Editing a minibinder against SecB

The target is the bacterial preprotein translocase subunit SecB.

Target sequence: MQSASFSIINYQFDEVYINLHNYKEGDLGILFTTKGVFQKDKKVFELIFSVSLQHENTEPFVRINCKGLFEFKNVETIEDIPDFFYKNSIAILFPYVRAYISLVTTQANVPGIILPTYNLSSLEEKLRNNTTEA

Starting binder sequence: SDEEIEEIVKEHKSKWRKAFEPVFKAQLKRAERKAGDDEEAKKKAREKLEKQMEDEIKDSKEELTANLREAQ

Co-folded model of the target and the binder:
């Protein structure tokens, strides 16, 4: 049996929101979400990685949406997607997201925002639970 | 195999580095403005930011490598 494999085709930051009127000094809240759409006829997985930066009880001052496109070999249906894809696709895409947030916040002259190392297992669970077949 | 994993990770590391280069340049420009005429402070800021970028790329490389090895 040939084993399933995947590779990234492309990624794109398709929604970028910065509103420094919502920025406040203090404790920073960071929310990550992941969502997936498997397009069966093309054997392509669309990973949607979203990040929001906000302070407690405020609206986000940064919100970023990143779409990563992944292609498969030896995958026909959503059930054929190998278990290792969910964690590895996030690990491939996350550094690009970190770089982009660092870039936009640095250029907006927002002090001291560095995304911490994050537990990818939580993001993997979210991705598995929020993946649909189209 | 370990060799296939290493080649995959090497390719991603190269692409990640390209994504971090403009971050490094923007952060360095900000740090140099803050340092003013202090050339020693500029040199130390560059060294710190280079190490931070290299450490981020290294951590991402190690994470992906570990995940791919676990999947074998």
């Amino acid at each position: 049996m040939q084993s399933a494999s995947f590779s990234i085709i492309n990624y794109q930051f398709d929604e970028v929101y910065i509103n420094l009127h919502n920025y406040k000094e203090g404790d920073l809240g960071i929310l990550f979400t992941t969502k997936g759409v498997f397009q069966k006829d093309k054997k392509v997985f669309e990973l949607i990685f979203s990040v929001s930066l906000q302070h407690e009880n405020t609206e986000p001052f940064v919100r970023i949406n990143c779409k990563g496109l992944f292609e498969f070999k030896n995958v026909e249906t959503i059930e054929d997607i190998p278990d290792f894809f969910y964690k590895n696709s996030i690990a491939i895409l996350f550094p690009y997201v970190r770089a982009y947030i660092s870039l936009v916040t640095t250029q907006a002259n927002v002090p001291g925002i560095i995304l911490p190392t994050y537990n990818l297992s939580s993001l993997e669970e979210k991705l598995r639970n929020n993946t649909t077949e189209a | 195999s370990d060799e296939e994993i290493e080649e995959i990770v090497k390719e991603h590391k190269s692409k990640w580095r390209k994504a971090f280069e403009p971050v490094f340049k923007a952060q360095l420009k900000r740090a140099e403005r803050k340092a003013g005429d202090d050339e020693e402070a500029k040199k130390k800021a560059r060294e710190k930011l280079e190490k931070q970028m290299e450490d981020e790329i290294k951590d991402s490389k190690e994470e992906l490598t570990a995940n791919l090895r676990e999947a074998q």

Nothing here is measured at the bench; all structures and outcomes are computed predictions.

Would you expect editing Glu63 to Met, in the binder's second helix, to loosen its hold on the target?

Prediction: No, the hold is about unchanged. Both side chains rest against the target's Leu120, suggesting that this contact needs no charge. The binder's Leu68 slips off the target's Asn88. The starting design remains the current lead.

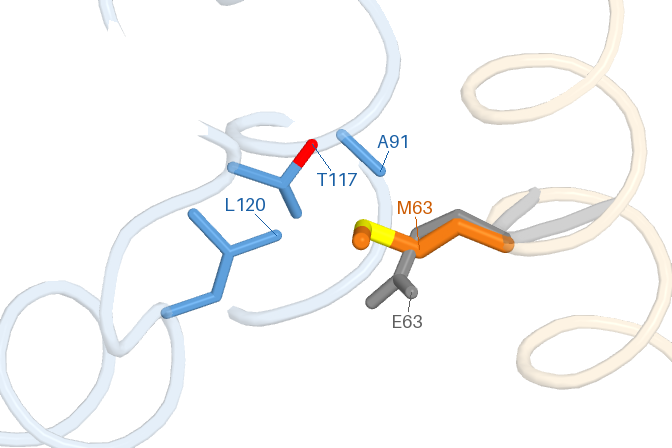
Glu63 to Met, with the old side chain in gray, the new one in orange, and the target's Ala91, Thr117 and Leu120 in blue. These views use one predicted model apiece and draw its polar contacts as dashes; the discussion ignores those that don't recur across predictions.

Do Arg30 to Asp in the first helix and Leu68 to Ala in the second push the predicted affinity up or down?

Prediction: Far down, and neither edit is kept. Arg30 lies against the target's Thr106 and hydrogen bonds to the backbone of its Val110, whereas the short, negative aspartate finds no lasting contact. Ala68 only grazes the target's Asn88, which leucine reaches. Either loss could contribute.

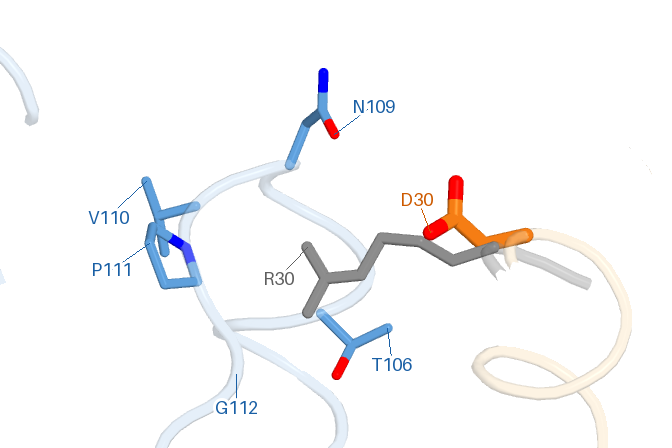
Arg30 to Asp, near the target's Thr106, Asn109 and Val110.

Would Phe20 to Tyr, in the first helix, disrupt the modelled binding?

Prediction: No, binding looks undisturbed. Phenylalanine meets the target's Pro95 and Ala99, while tyrosine, with its added hydroxyl, keeps only Ala99. Either aromatic ring seems acceptable, and the current lead stays as it is.

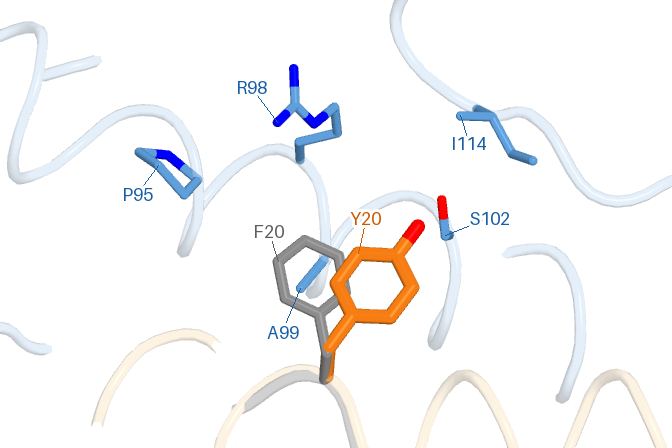
Phe20 to Tyr, beside the target's Pro95, Arg98 and Ala99.

Should the variant with Asn67 to Ser, in the second helix, be expected to bind worse than the current lead?

Prediction: No, it should bind better, and it becomes the current lead. Asparagine leans on the target's Lys87, while the shorter serine hydrogen bonds to neighbouring Asn88. The binder's Leu64 also gains the target's Ala91, although Leu68 loses its contact. The new bond and the extra nonpolar packing plausibly account for the gain.

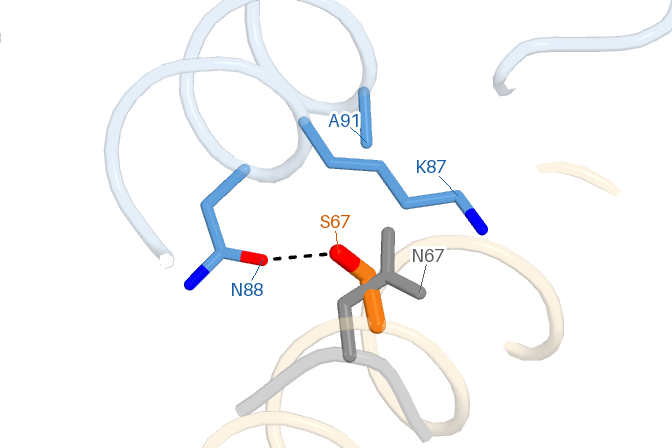
Asn67 to Ser, with the target's Lys87, Asn88 and Ala91.

Would His12 to Met and Lys15 to Tyr, both in the first helix, tighten or loosen the computed grip?

Prediction: Loosen it, so both are dropped. Methionine keeps histidine's contact with the target's Ile92 and adds Tyr96, which binder position 15 only brushes as either lysine or tyrosine. These contacts do not explain the decline.

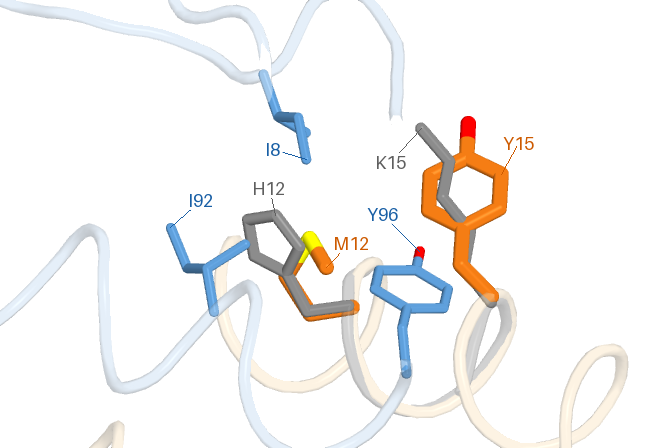
His12 to Met and Lys15 to Tyr, near the target's Ile8, Ile92 and Tyr96.

Would you expect His12 to Glu together with Glu63 to Phe to loosen the binder's hold?

Prediction: Yes, it loosens, and the current lead stands. Glu12 only skims the target's Ile8, Ile92 and Tyr96, where histidine sits against Ile92. Phe63 touches the target's Ala91 as well as Leu120, but the binder's Leu64 loses Ala91, while its Glu56 meets the target's Arg98. A charge beside a nonpolar patch may be costly, or the ring may displace Leu64.

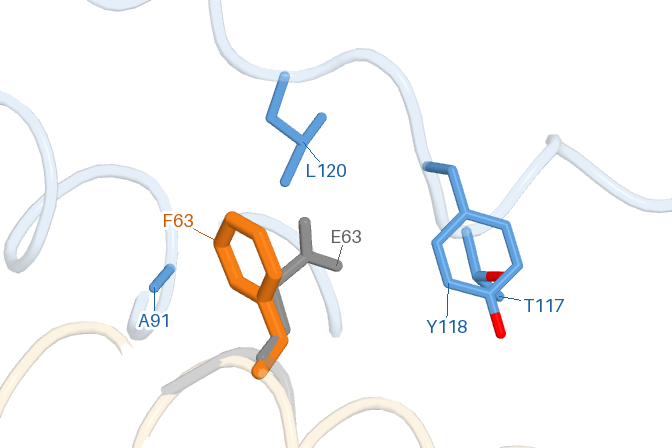
Glu63 to Phe, with the target's Ala91, Tyr118 and Leu120.

What is your view on His12 to Glu paired with Ser67 to Ala: does the predicted affinity go up or down?

Prediction: Down, and the pair is set aside. This time Glu12 retains the contact with the target's Ile92. Ala67, lacking a hydroxyl, gives up the hydrogen bond to the target's Asn88 and leans on Lys87. That lost bond is a reasonable suspect, but its effect cannot be separated from the new charge.

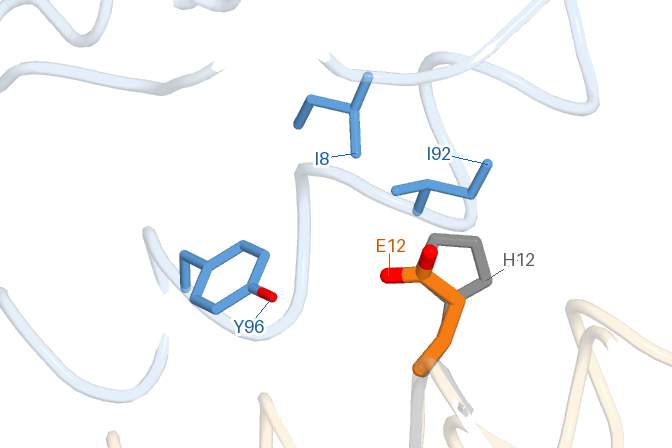
His12 to Glu, beside the target's Ile8, Ile92 and Tyr96.

Would Phe20 to Val combined with Glu63 to Trp disrupt the modelled binding?

Prediction: Yes, binding suffers, and neither edit goes forward. Valine loses the target's Pro95 and hardly reaches Ala99. Tryptophan spreads beyond the target's Leu120 onto Ala91 and Phe94. Perhaps that added surface cannot repay the loss of the Phe20 ring, though tryptophan's bulk may carry a cost of its own.

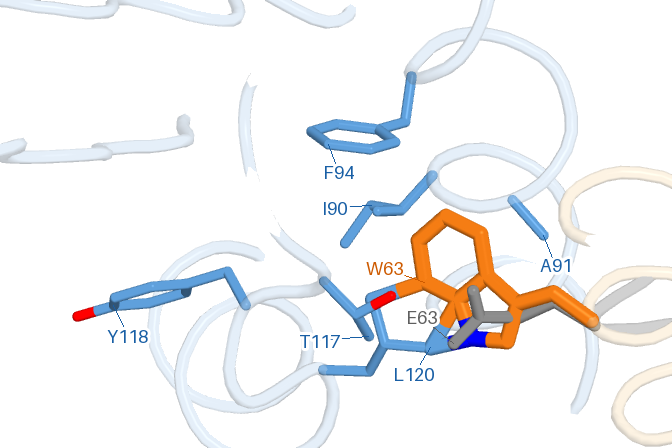
Glu63 to Trp, among the target's Ala91, Phe94 and Leu120.

Should we expect the variant with Trp16 to Asp, in the first helix, to bind worse than the current lead?

Prediction: Yes, far worse, and it is discarded. Tryptophan covers the target's Ile92, Pro95 and Tyr96 and donates a hydrogen bond to the Ile92 backbone. With aspartate, the binder cannot be placed reliably. A small, charged side chain offers neither the broad surface nor the ring NH, which probably explains the drop.

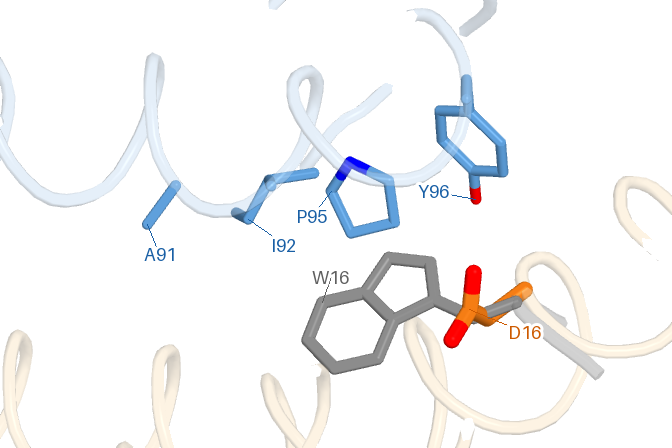
Trp16 to Asp, with the target's Ile92, Pro95 and Tyr96.

Would Pro22 to Ala and Arg30 to Gln, both in the first helix, tighten or loosen the computed grip?

Prediction: Tighten it, and both join Ser67 in the current lead. Going into this variant, Arg30 hydrogen bonds to the target's backbone at Thr106 and Val110. Glutamine's neutral amide keeps the Thr106 bond and forms one to Asn109 instead. Binder position 22 scarcely meets the target's Leu103 either way, but replacing proline may steady the helix. Neither edit can take the credit alone.

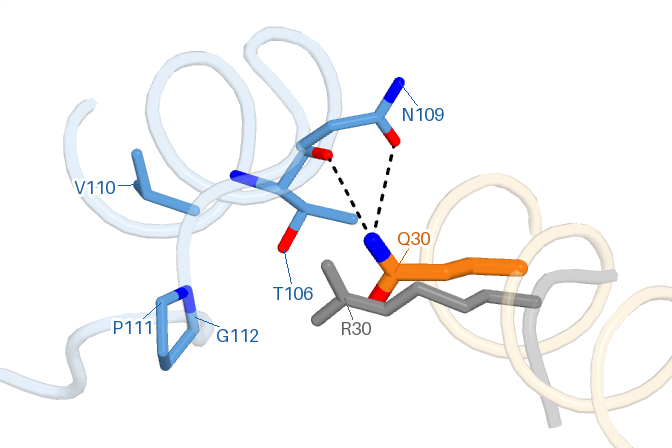
Arg30 to Gln, near the target's Thr106, Asn109 and Val110.

Would you expect Phe20 to Tyr with Gln27 to Leu, further along the first helix, to loosen the hold?

Prediction: Yes, it loosens greatly, so the current lead stays. Tyr20 again keeps the target's Ala99 without Pro95. Leu27 retains the target's Thr106 and adds Gly112 and Ile114. The binder's Gln30 trades its bond to the target's Asn109 for backbone bonds at Val110 and Gly112, and the binder's Glu70 loses a salt bridge to the target's Lys87. Since tyrosine is tolerated in the starting design, suspicion falls on leucine.

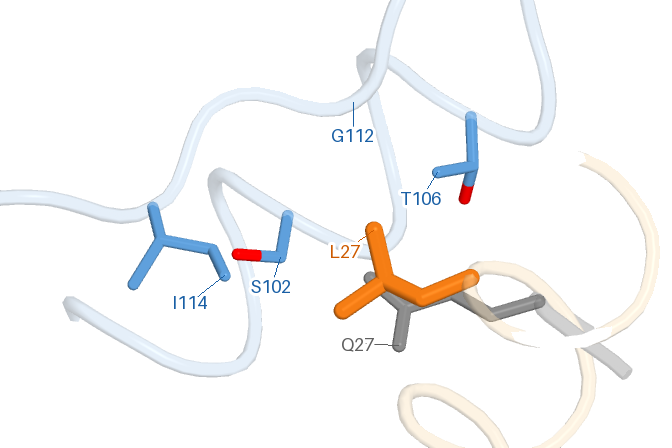
Gln27 to Leu, with the target's Thr106, Gly112 and Ile114.

In your opinion, does Gln27 to Leu by itself push the predicted affinity up or down?

Prediction: Far down, so this edit alone suffices for a large loss and is left behind. Leucine touches the target's Thr106 just as glutamine does. However, the binder's Gln30 again moves from the target's Asn109 to the Val110 backbone, while the binder's Arg33 picks up Asn109. Gln27 may support a polar arrangement that leucine cannot, although its direct contact does not show why.

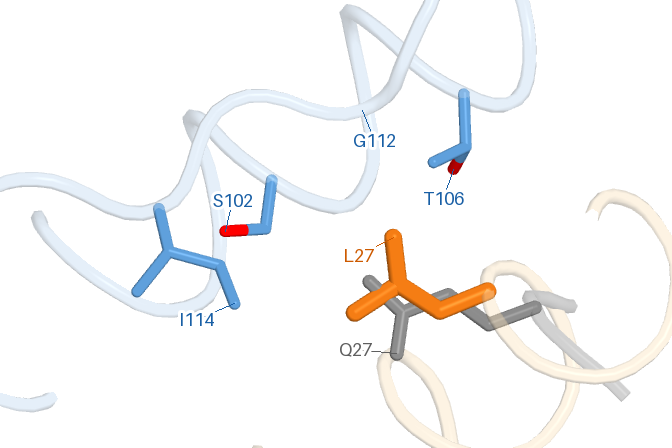
Gln27 to Leu, beside the target's Ser102, Thr106 and Ile114.

Would Val23 to Ala, in the first helix, disrupt the modelled binding?

Prediction: No, it looks much the same, and the current lead keeps valine. Alanine holds on to the target's Ser102 and Leu103 but loses Ala99. Neighbours may compensate, as the binder's Phe20 reaches the target's Arg98, and the binder's Ala26 and Gln30 settle against the target's Thr106.

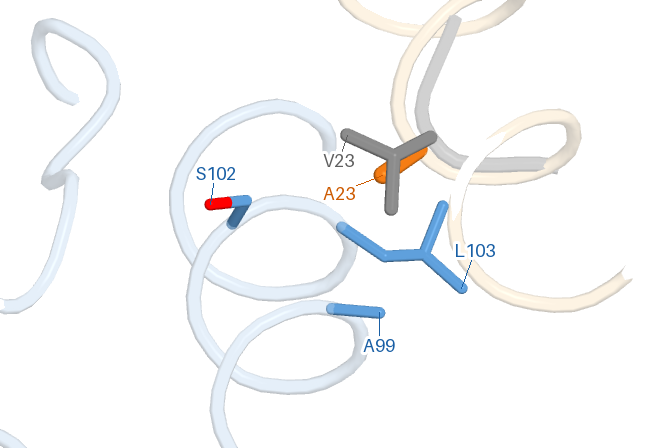
Val23 to Ala, with the target's Ala99, Ser102 and Leu103.

Should a variant carrying Gln27 to Leu and, at the end of the second helix, Ala71 to Ser be expected to bind worse than the current lead?

Prediction: Yes, far worse, and it is not kept. Ser71 preserves alanine's contact with the target's Phe84 and adds a hydrogen bond to Asn88. Leu27 stays on the target's Thr106, and the binder's Gln30 once more loses the target's Asn109. The added bond evidently does not make up for leucine.

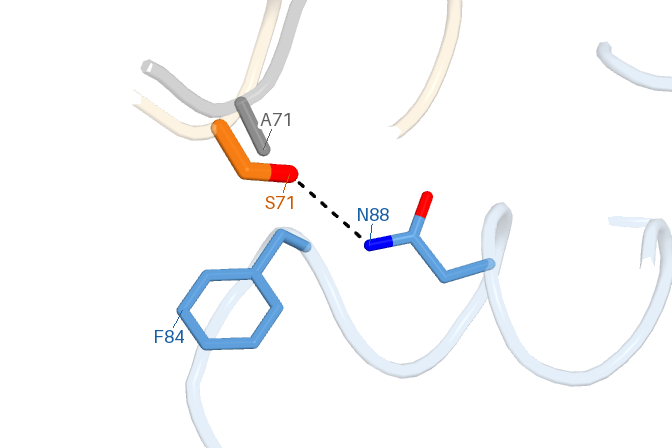
Ala71 to Ser, near the target's Phe84 and Asn88.

Would Lys29 to Ala in the first helix and Glu50 to Gln in the second tighten or loosen the computed grip?

Prediction: Neither, likely. These positions make no persistent contact with the target before or after, which fits the lack of effect. The current lead is unchanged.

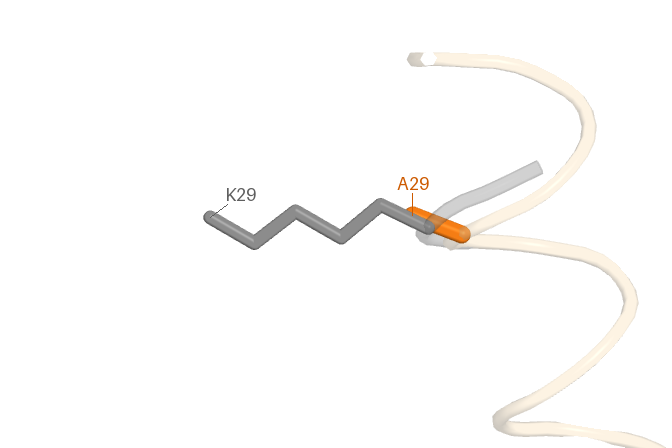
Lys29 to Ala, with no target residue close enough to draw.

Would you expect Ala71 to Leu to loosen the binder's hold?

Prediction: Yes, it loosens, and alanine stays. Both side chains meet the target's Phe84, so the larger one gains no new partner. Space may be limited here, but the contacts leave the cause open.

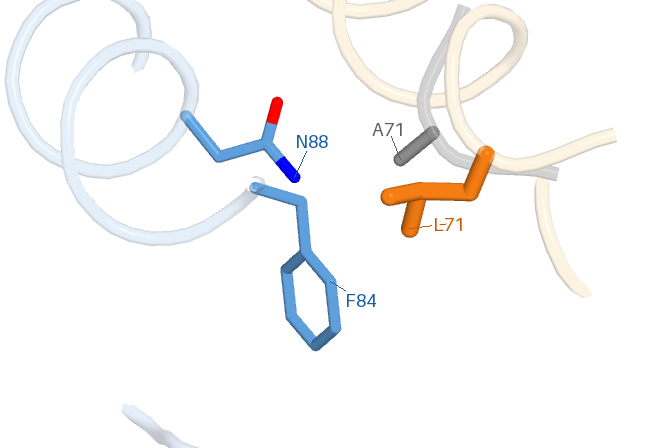
Ala71 to Leu, beside the target's Phe84 and Asn88.

Which way do you think Ser60 to Lys and Leu64 to Ile, a turn apart in the second helix, push the predicted affinity?

Prediction: Sharply down, and both are rejected. In the current lead, Ser60 sits against the target's Pro95, and Leu64 against its Ala91 and Ile92. The variant yields no trustworthy bound arrangement. Long, charged lysine may not fit where serine does, or isoleucine's branch near the backbone may spoil the packing.

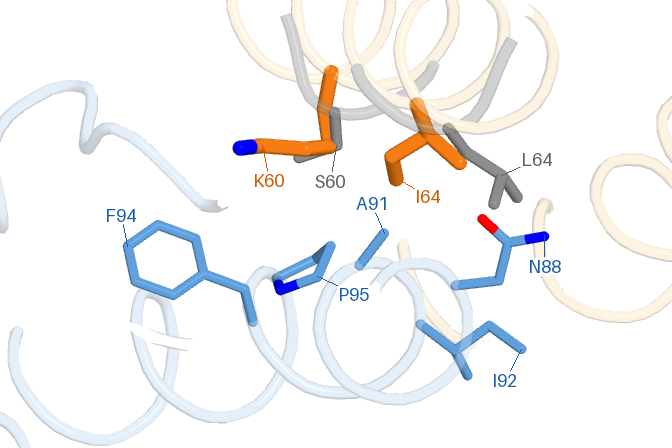
Ser60 to Lys and Leu64 to Ile, with the target's Ala91, Ile92 and Pro95.

The best design overall carries Pro22 to Ala, Arg30 to Gln and Asn67 to Ser. It is predicted to bind better than the start, with a confidently modelled interface.

Final binder sequence: SDEEIEEIVKEHKSKWRKAFEAVFKAQLKQAERKAGDDEEAKKKAREKLEKQMEDEIKDSKEELTASLREAQ

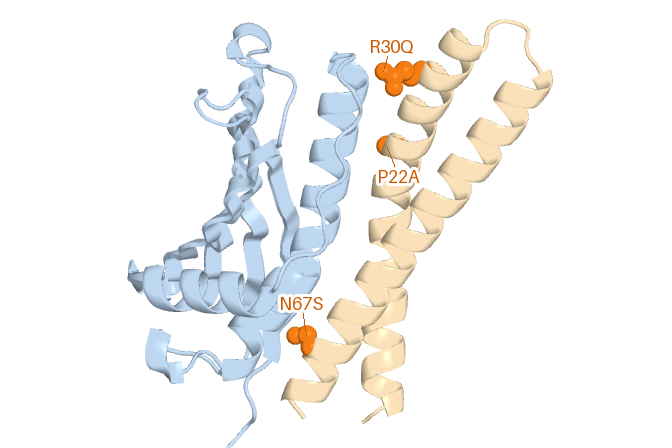
The final complex, with the target in pale blue, the binder in pale orange, and side chains that differ from the start as orange spheres.

What, then, does SecB want from a binder? The predictions favor nonpolar cover for its helical surface at Ala91, Ile92, Pro95, Tyr96 and Ala99. The binder supplies this with tryptophan at 16, the clearest anchor, and an aromatic ring at 20. His12, Ser60 and Leu64 also seem worth keeping, though they are only edited in paired variants. Position 23 accepts valine or alanine.

Around that surface, the predictions favor polar binder residues: glutamine at 27 against the target's Thr106, glutamine at 30 bonding to its Thr106 and Asn109 (introduced together with alanine at 22), and serine at 67 bonding to its Asn88. In the final model, the binder's Glu56 and Glu70 also form salt bridges with the target's Arg98 and Lys87, respectively.

The predictions argue against aspartate at 16 and leucine at 27 or 71. Less certainly, because the edits come in pairs, they disfavor acidic residues at 12 or 30, valine at 20, large rings at 63, and lysine at 60 with isoleucine at 64. Touching more of the target does not by itself improve predicted binding.